The target was an Enterococcus TfoX C-terminal domain-containing protein, possibly a single domain of it: MDFEGVPGIGPVTVEKLRKVGITSLEELEEIGSMNAFLMVREMVDKGACLSFLYGLEGAVQKKRSKELSISTKEKLRRFVQSLNQEQ

The starting design was a 93-residue minibinder: QEYLKEAEKEFSKKAEKEINDFVEDFDDDEDDADEFLIVLALDAEDLIKLKAREAGENSGKLSDDGKALLERLKQEYDQEVMRKLEEKRRKAQ

The predicted pose of the binder on its target:
Amino acid sequence: MDFEGVPGIGPVTVEKLRKVGITSLEELEEIGSMNAFLMVREMVDKGACLSFLYGLEGAVQKKRSKELSISTKEKLRRFVQSLNQEQ
Amino acid sequence: QEYLKEAEKEFSKKAEKEINDFVEDFDDDEDDADEFLIVLALDAEDLIKLKAREAGENSGKLSDDGKALLERLKQEYDQEVMRKLEEKRRKAQ
Repeated sequence: MDFEGVPGIGPVTVEKLRKVGITSLEELEEIGSMNAFLMVREMVDKGACLSFLYGLEGAVQKKRSKELSISTKEKLRRFVQSLNQEQ
Repeated sequence: QEYLKEAEKEFSKKAEKEINDFVEDFDDDEDDADEFLIVLALDAEDLIKLKAREAGENSGKLSDDGKALLERLKQEYDQEVMRKLEEKRRKAQ
């Protein structure tokens, strides 16, 4: 299975995920949005941003990023903040 | 303040790439554009606060100059995203 029909996941995101070996929604679900984000940021796109992470979590939850809960968004934002502080 | 100039320079390079990537991935859901802009502004705010902390400002709040920078960046990014989405829409006709 690939990413066909996944809301909010477009060709740029698909290619970044492909470059780190994530080629299907099932694989993304198994790896998780935070781990996939780390892989992409370290290997493909050092500038990967909070919006990219929201998009990945949205795909996992079968939602567009705007539909993610406030608690999920806060968790993801704190995650990225901590990564940025360690650089 | 020097850290604000550094934050603006660094974030502008990141934002240019992120905006281009968003526009290429855009599937005509206008609420996604609004969400992208809100989140891009959160990223900008977090970078400005990080640079302030690294420069020794430990308040955890934006200075008046930092607030002004953030508002200017928000307006610039809103204009840039909307322009690029219109260009993409025109080319797809």

The site ran from a patch around target Val12, Lys16 and Asp45, across Cys49, Leu50, Ser51 and Tyr54, to the basic Arg64 and Lys66 and a helix bearing Lys73, Arg77 and Gln81. The binder covered it with its first two helices and the acidic loop between them. All structures and outcomes here were computed, and none was verified by experiment. Each mutant was built on the baseline, the best design up to that point.

The first mutant, Asp29→Trp/Asp46→Trp, replaced a loop aspartate paired with target Arg64 and Lys66 and a second-helix aspartate bonded to target Arg77 and Gln81. Set against the baseline, it was predicted to be a far weaker binder. Trp29 found no lasting partner, Trp46 only grazed target Asn84, and binder Lys14, Asp27 and Asp32 also lost contacts. Bulky neutral rings probably could not stand in for the salt bridges.

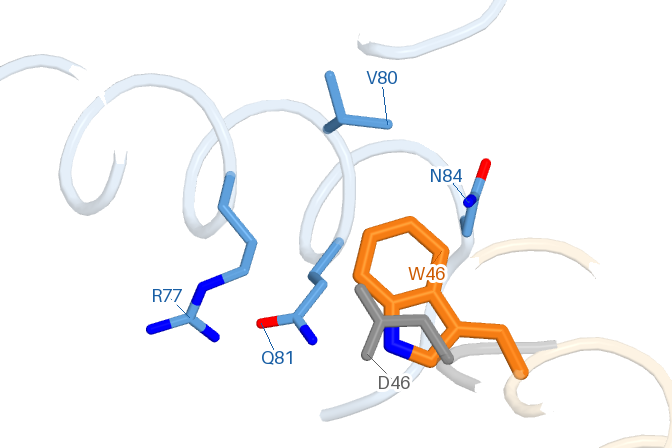
Asp46→Trp near target Arg77, Gln81 and Asn84, with the old side chain gray, the new one orange and target residues blue. Dashes in these pictures mark polar contacts in a single prediction; a bond that most other predictions lack is treated as absent in the text.

Glu35→Phe/Glu54→Arg changed two second-helix glutamates, one paired with target Lys73 and the other without a steady partner. This mutant performed better than the baseline in the predictions and took its place. Phe35 lay against target Tyr54, Ser65, Lys66 and Lys73, while Arg54 hydrogen-bonded to the backbone of target Gln85 and Gln87. The gain may have come from the ring covering tyrosine and lysine carbons, the arginine's reach, or both.

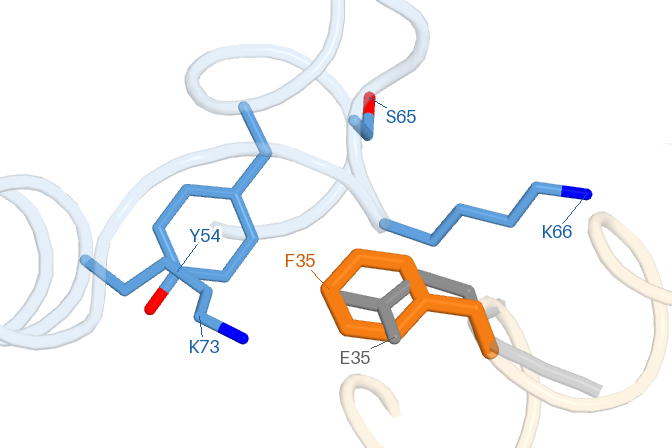
Glu35→Phe among target Tyr54, Ser65, Lys66 and Lys73.

Glu18→Ser/Asp29→Ile altered a first-helix glutamate touching target Cys49 near Asp45, and the loop aspartate paired with target Arg64 and Lys66. The mutant was predicted to associate far less readily than the baseline. It had no reliable placement, so new contacts could not be read, but losing loop charge was a plausible cause.

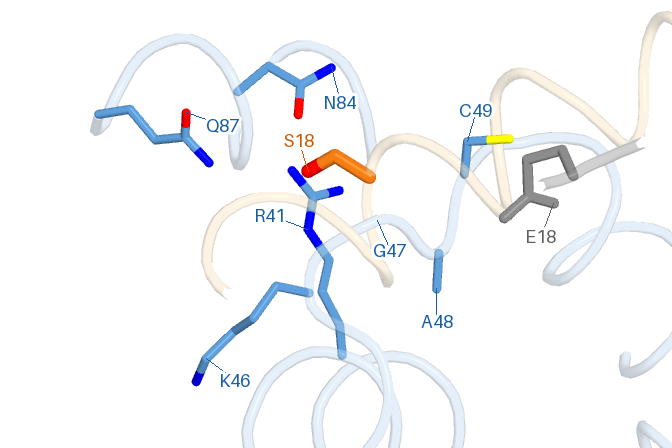
Glu18→Ser overlaid on the baseline pose, near target Gly47, Ala48 and Cys49.

In Val39→Thr/Leu50→Tyr, the binder's valine had rested on target Leu50, Ser51 and Tyr54, and its leucine on target Asn84 and Gln85. The pair severely compromised predicted affinity, and no dependable complex emerged. A hydroxyl may have suited the largely nonpolar central patch poorly, though the larger tyrosine could also have been responsible.

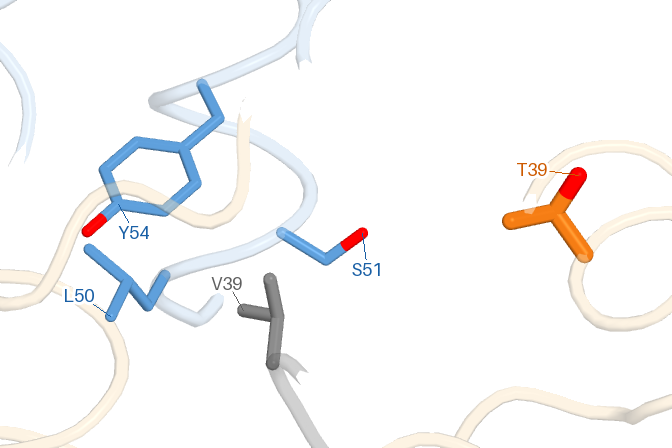
Val39→Thr overlaid on the baseline pose, beside target Leu50, Ser51 and Tyr54.

Lys17→Tyr/Leu50→Ala replaced a first-helix lysine lying against target Asp45 near Lys16, and the leucine on target Asn84 and Gln85. With these replacements, modelled binding weakened sharply. Neither new residue held a contact, suggesting that the lost packing outweighed any relief of repulsion between the lysines.

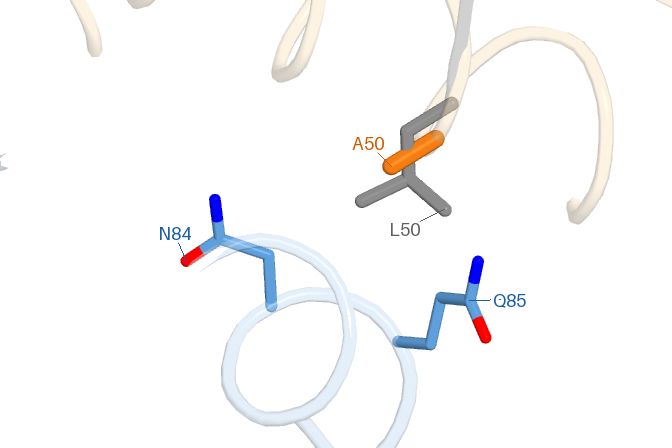
Leu50→Ala beside target Asn84 and Gln85.

Phe35→Trp/Phe36→Thr changed adjacent rings, the first set among target Tyr54, Ser65, Lys66 and Lys73 and the second on target Ser51. If tested, this mutant would be expected to fall far behind the baseline. Its position on the target was uncertain. Tryptophan may have been too large, or threonine too small to cover the same surface.

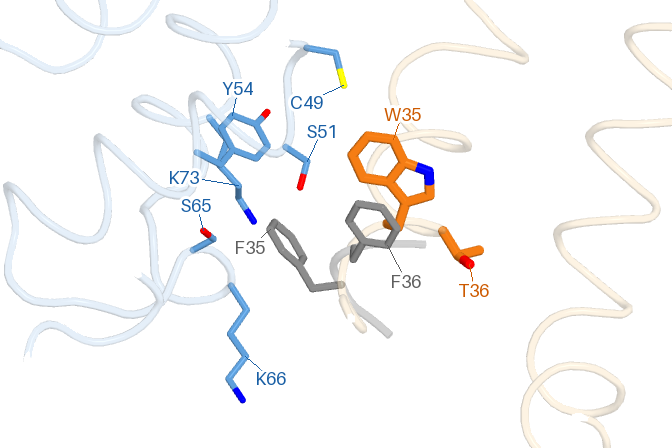
Phe35→Trp/Phe36→Thr overlaid on the baseline pose, with target Ser51, Tyr54, Lys66 and Lys73.

Asp21→Glu/Asp46→Ile lengthened an acid that touched target Val12 and paired with Lys16, and removed the one bonded to target Arg77 and Gln81. Compared with the baseline, it was computed to be a much weaker binder, with no trustworthy arrangement. Isoleucine's inability to form either polar bond offered one explanation.

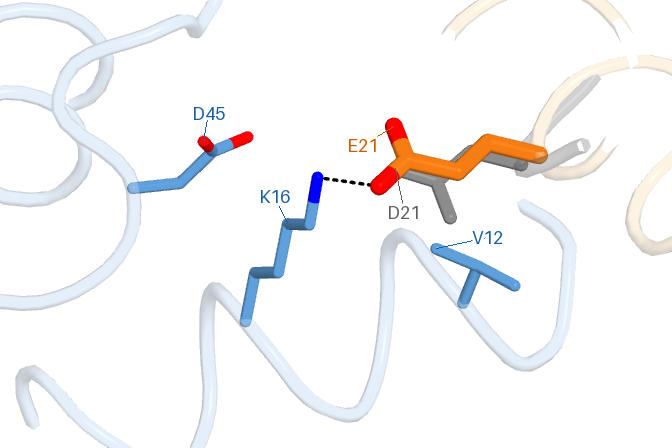
Asp21→Glu near target Val12, Lys16 and Asp45.

Asp43→Leu/Arg54→Thr replaced a second-helix aspartate, then resting on target Cys49, and the arginine bonded to the backbone of target Gln85 and Gln87. Its predicted performance was far worse than the baseline's. Neither new side chain engaged the target steadily, and threonine was probably too short to reach that backbone.

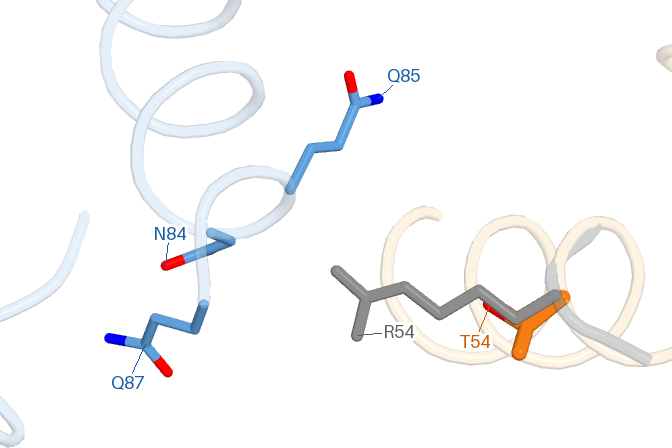
Arg54→Thr near target Asn84, Gln85 and Gln87.

Asp46→Glu/Arg53→Tyr changed the partner of target Arg77 and Gln81, along with an arginine that only brushed target Gln85. The mutant was modelled as associating much less readily and could not be placed with confidence. Glutamate kept the charge, so side-chain length may have mattered, unless the tyrosine did the damage.

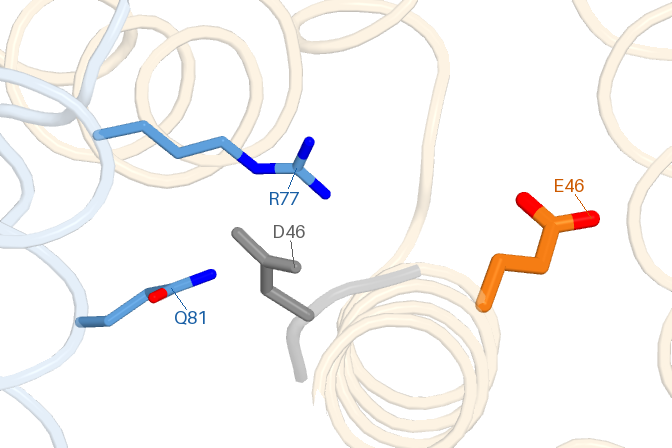
Asp46→Glu overlaid on the baseline pose, with target Arg77 and Gln81.

Glu24→Asn/Asp46→Ser replaced a first-helix glutamate lying on target Val12 and, again, the aspartate facing target Arg77 and Gln81. The replacements greatly reduced computed affinity and left the binding mode unresolved. Serine cannot form a salt bridge, which probably contributed, although the shorter Asn24 might also have cost packing.

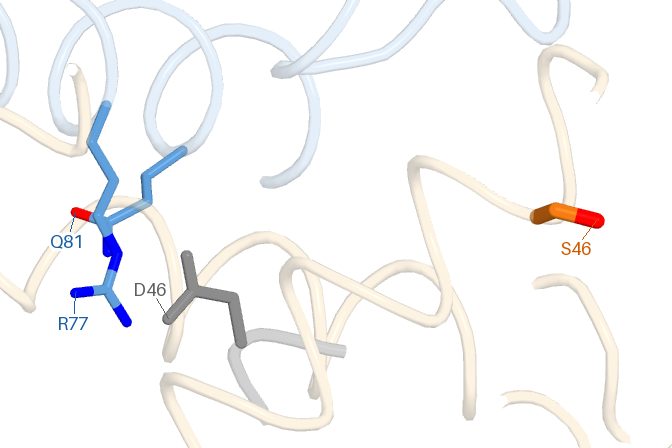
Asp46→Ser overlaid on the baseline pose, with target Arg77 and Gln81.

Phe35→Leu/Asp43→Lys exchanged the ring beside target Tyr54 and Lys66 and the aspartate on target Cys49. With this pair, predicted binding fell steeply, and no clear complex formed. Leucine offered less flat surface, and an added positive charge may have been unwelcome at a largely basic site.

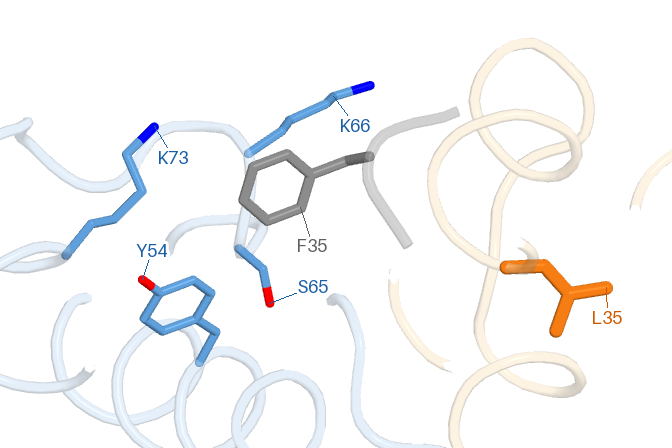
Phe35→Leu overlaid on the baseline pose, among target Tyr54, Ser65, Lys66 and Lys73.

Asp29→Asn/Arg54→Leu neutralized both the loop's partner for target Arg64 and Lys66 and the arginine reaching target Gln85 and Gln87. In a test, it would be expected to trail the baseline by a wide margin. Its placement was unreliable. Asparagine preserved shape without charge and leucine lacked side-chain hydrogen-bond donors, so either could have explained the loss.

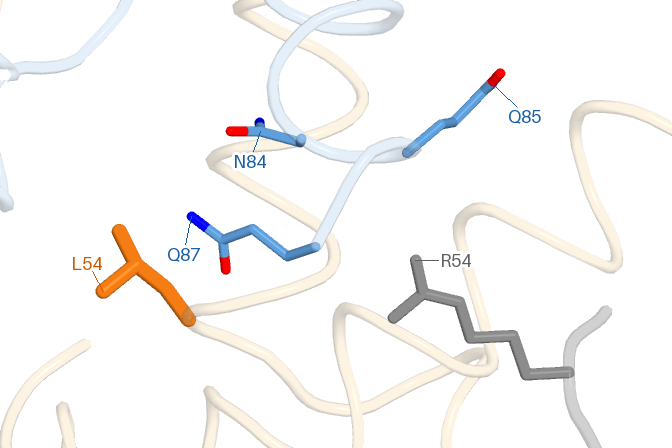
Arg54→Leu overlaid on the baseline pose, near target Asn84, Gln85 and Gln87.

Asp32→Arg/Arg54→Glu reversed two charges, at an aspartate paired with target Arg64 and Lys66 and at the arginine bonded to target Gln85 and Gln87. Next to the baseline, it was a far weaker predicted binder, without a credible bound position. Glu54 had been compatible with the starting complex, which pointed to repulsion at Arg32 as a likely contributor.

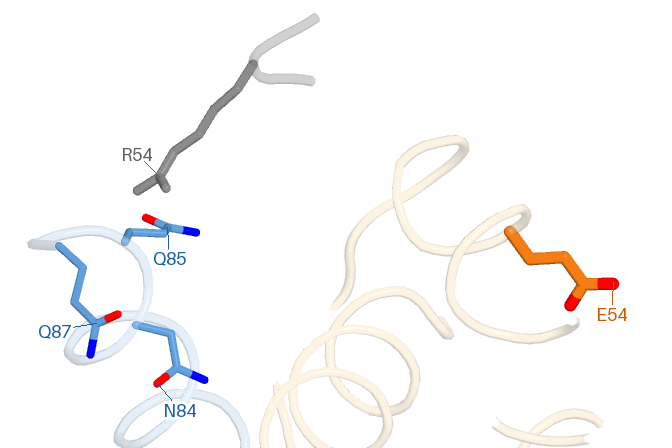
Arg54→Glu overlaid on the baseline pose, near target Asn84, Gln85 and Gln87.

Asp27→Glu/Arg54→His lengthened a loop acid paired with target Arg64 and shortened the residue reaching target Gln85 and Gln87. It fared much worse than the baseline in the modelling, and its contacts could not be established. Histidine may have fallen short of the target backbone, or the longer acid may have fitted the loop badly.

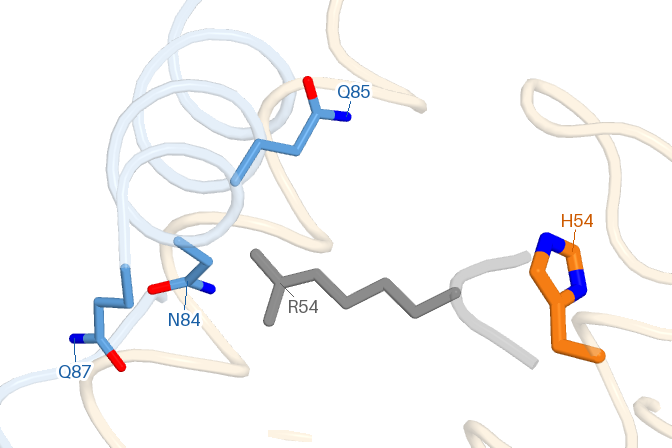
Arg54→His overlaid on the baseline pose, near target Asn84, Gln85 and Gln87.

Glu18→Asn/Asp34→Gly removed the acid on target Cys49 near Asp45, and a second-helix acid with no regular target contact. The mutant was predicted to associate more readily and became the baseline. Asn18 still touched Cys49 and added a hydrogen bond to the backbone of target Gly47, while Gly34 stayed out of contact. That bond and reduced repulsion from Asp45 plausibly helped, though an indirect effect of glycine could not be excluded. Ser18 had also removed the charge, but any benefit may have been masked by the accompanying loss of binder Asp29.

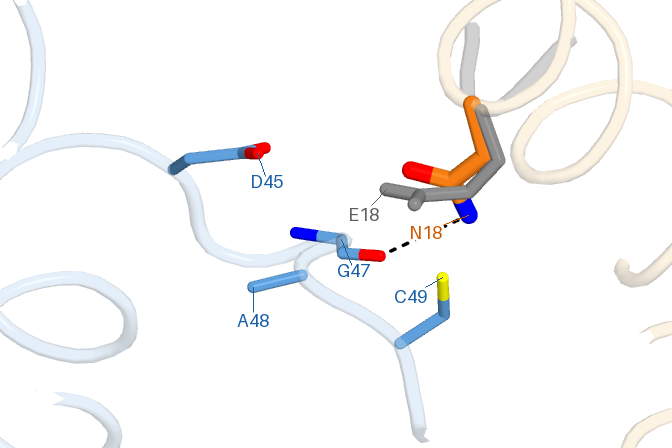
Glu18→Asn with target Asp45, Gly47, Ala48 and Cys49.

Asp25→Lys/Leu42→Gln replaced a first-helix aspartate hydrogen-bonded to the backbone of target Val12 and Thr13 and to the Thr13 side chain, plus a leucine against target Arg77. The change badly compromised predicted affinity and gave no convincing complex. An acid suits the exposed backbone amides at the start of a helix, and lysine probably could not fill that role. The glutamine's share was unknown.

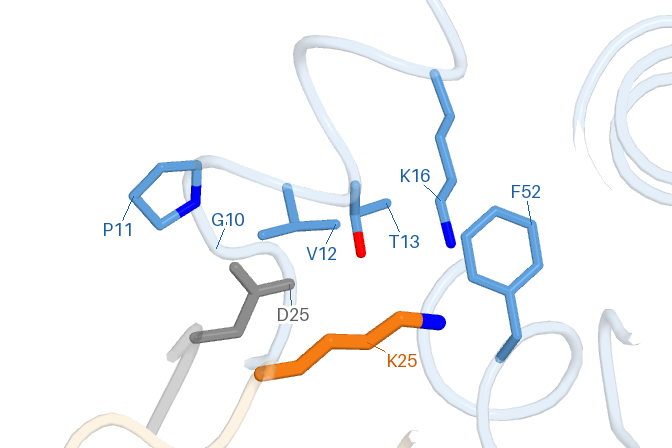
Asp25→Lys near target Gly10, Pro11, Val12 and Thr13.

Asp43→Met/Arg54→Glu changed two residues bonded to the target's backbone, the aspartate at Leu50 in this baseline and the arginine at Gln85 and Gln87. With both replaced, computed binding weakened greatly. Neither new residue kept a contact, the binder shifted, and its Lys17 and Leu50 parted from target Asp45 and Asn84, respectively. The backbone bonds had probably helped hold the second helix in register.

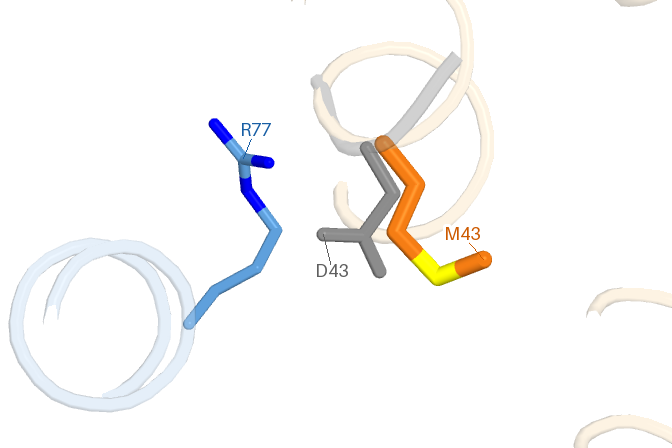
Asp43→Met near target Arg77, with the baseline binder overlaid on the mutant's pose.

Asp25→Tyr/Val39→Leu enlarged the residue nestled against target Gly10, Val12 and Thr13 and the one on target Leu50, Ser51 and Tyr54. If tested, it would be expected to come out far behind the baseline. No placement was dependable. Tyrosine likely sacrificed the aspartate's hydrogen bonds, and leucine may have crowded the central patch.

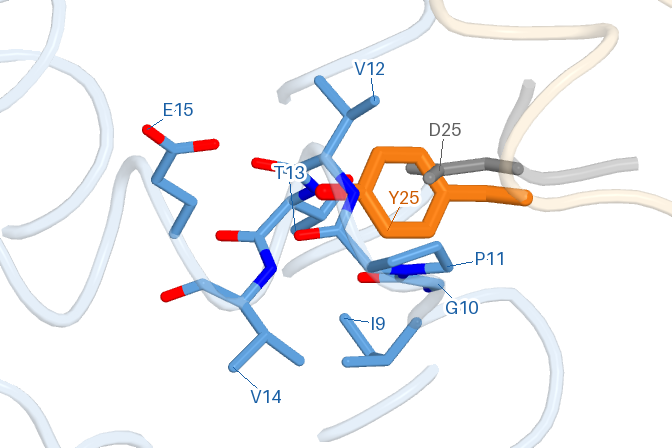
Asp25→Tyr overlaid on the baseline pose, near target Gly10, Val12 and Thr13.

Ser12→Asn/Lys14→His altered a first-helix serine without a steady target contact and a lysine touching target Gly47. It was predicted to be a roughly equivalent binder, and the baseline was retained. His14 still touched Gly47 and Asn12 stayed clear, although binder Asp32 no longer packed against target Arg64. This edge of the interface appeared tolerant.

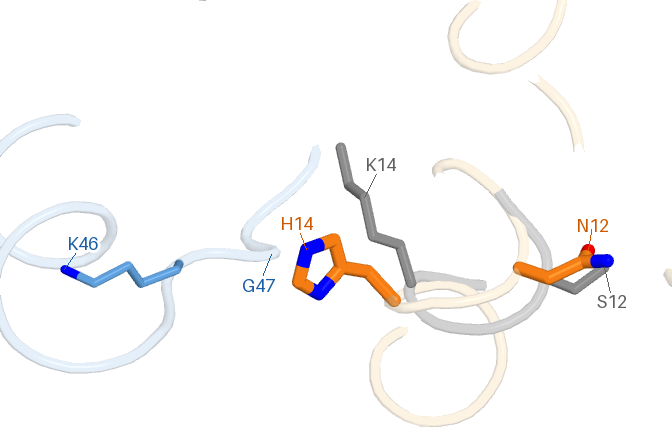
Ser12→Asn/Lys14→His with target Lys46 and Gly47.

The best design overall carried Glu18→Asn/Asp34→Gly/Glu35→Phe/Glu54→Arg, had a confidently modelled interface and was predicted to bind better than the start: QEYLKEAEKEFSKKAEKNINDFVEDFDDDEDDAGFFLIVLALDAEDLIKLKARRAGENSGKLSDDGKALLERLKQEYDQEVMRKLEEKRRKAQ

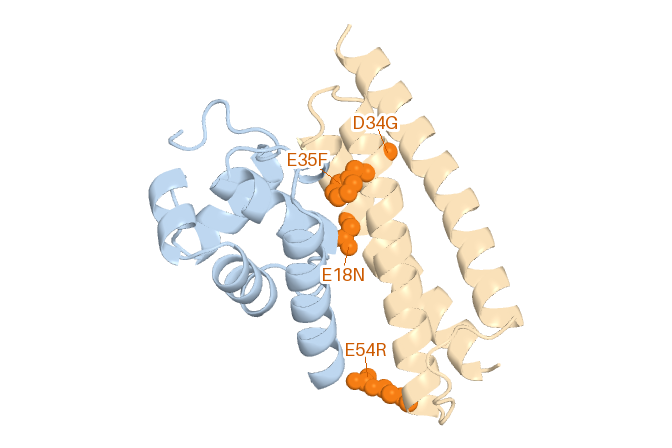
The final complex, with the target pale blue, the binder pale orange and side chains that differ from the start as orange spheres.

The predictions favored a binder with a nonpolar center flanked by well-placed acids, though replacements always came in pairs and each position's role remained an inference. At the center, they favored phenylalanine at binder positions 35 and 36 and a compact valine at 39, together covering target Leu50, Ser51 and Tyr54. Binder Leu42 and Leu50 extended the packing along the target helix. Binder aspartates 27, 29, 31 and 32 met target Arg64 and Lys66, while binder Glu45 and Asp46 met target Arg77. On the first helix, Lys17 and Asp21 paired with target Asp45 and Lys16.

The favored design also bonded to the target's backbone, through short polar side chains at binder Asn18, Asp25 and Asp43 and a long donor at Arg54. The predictions argued against stripping or reversing the acids that faced basic residues, resizing the central side chains or making them polar, and keeping an acid at binder position 18 beside target Asp45. Every mutant that gave up binder Asp25, Asp29, Asp43, Asp46 or Arg54 was predicted to bind far worse, whereas positions 12 and 14 accepted the replacements tried.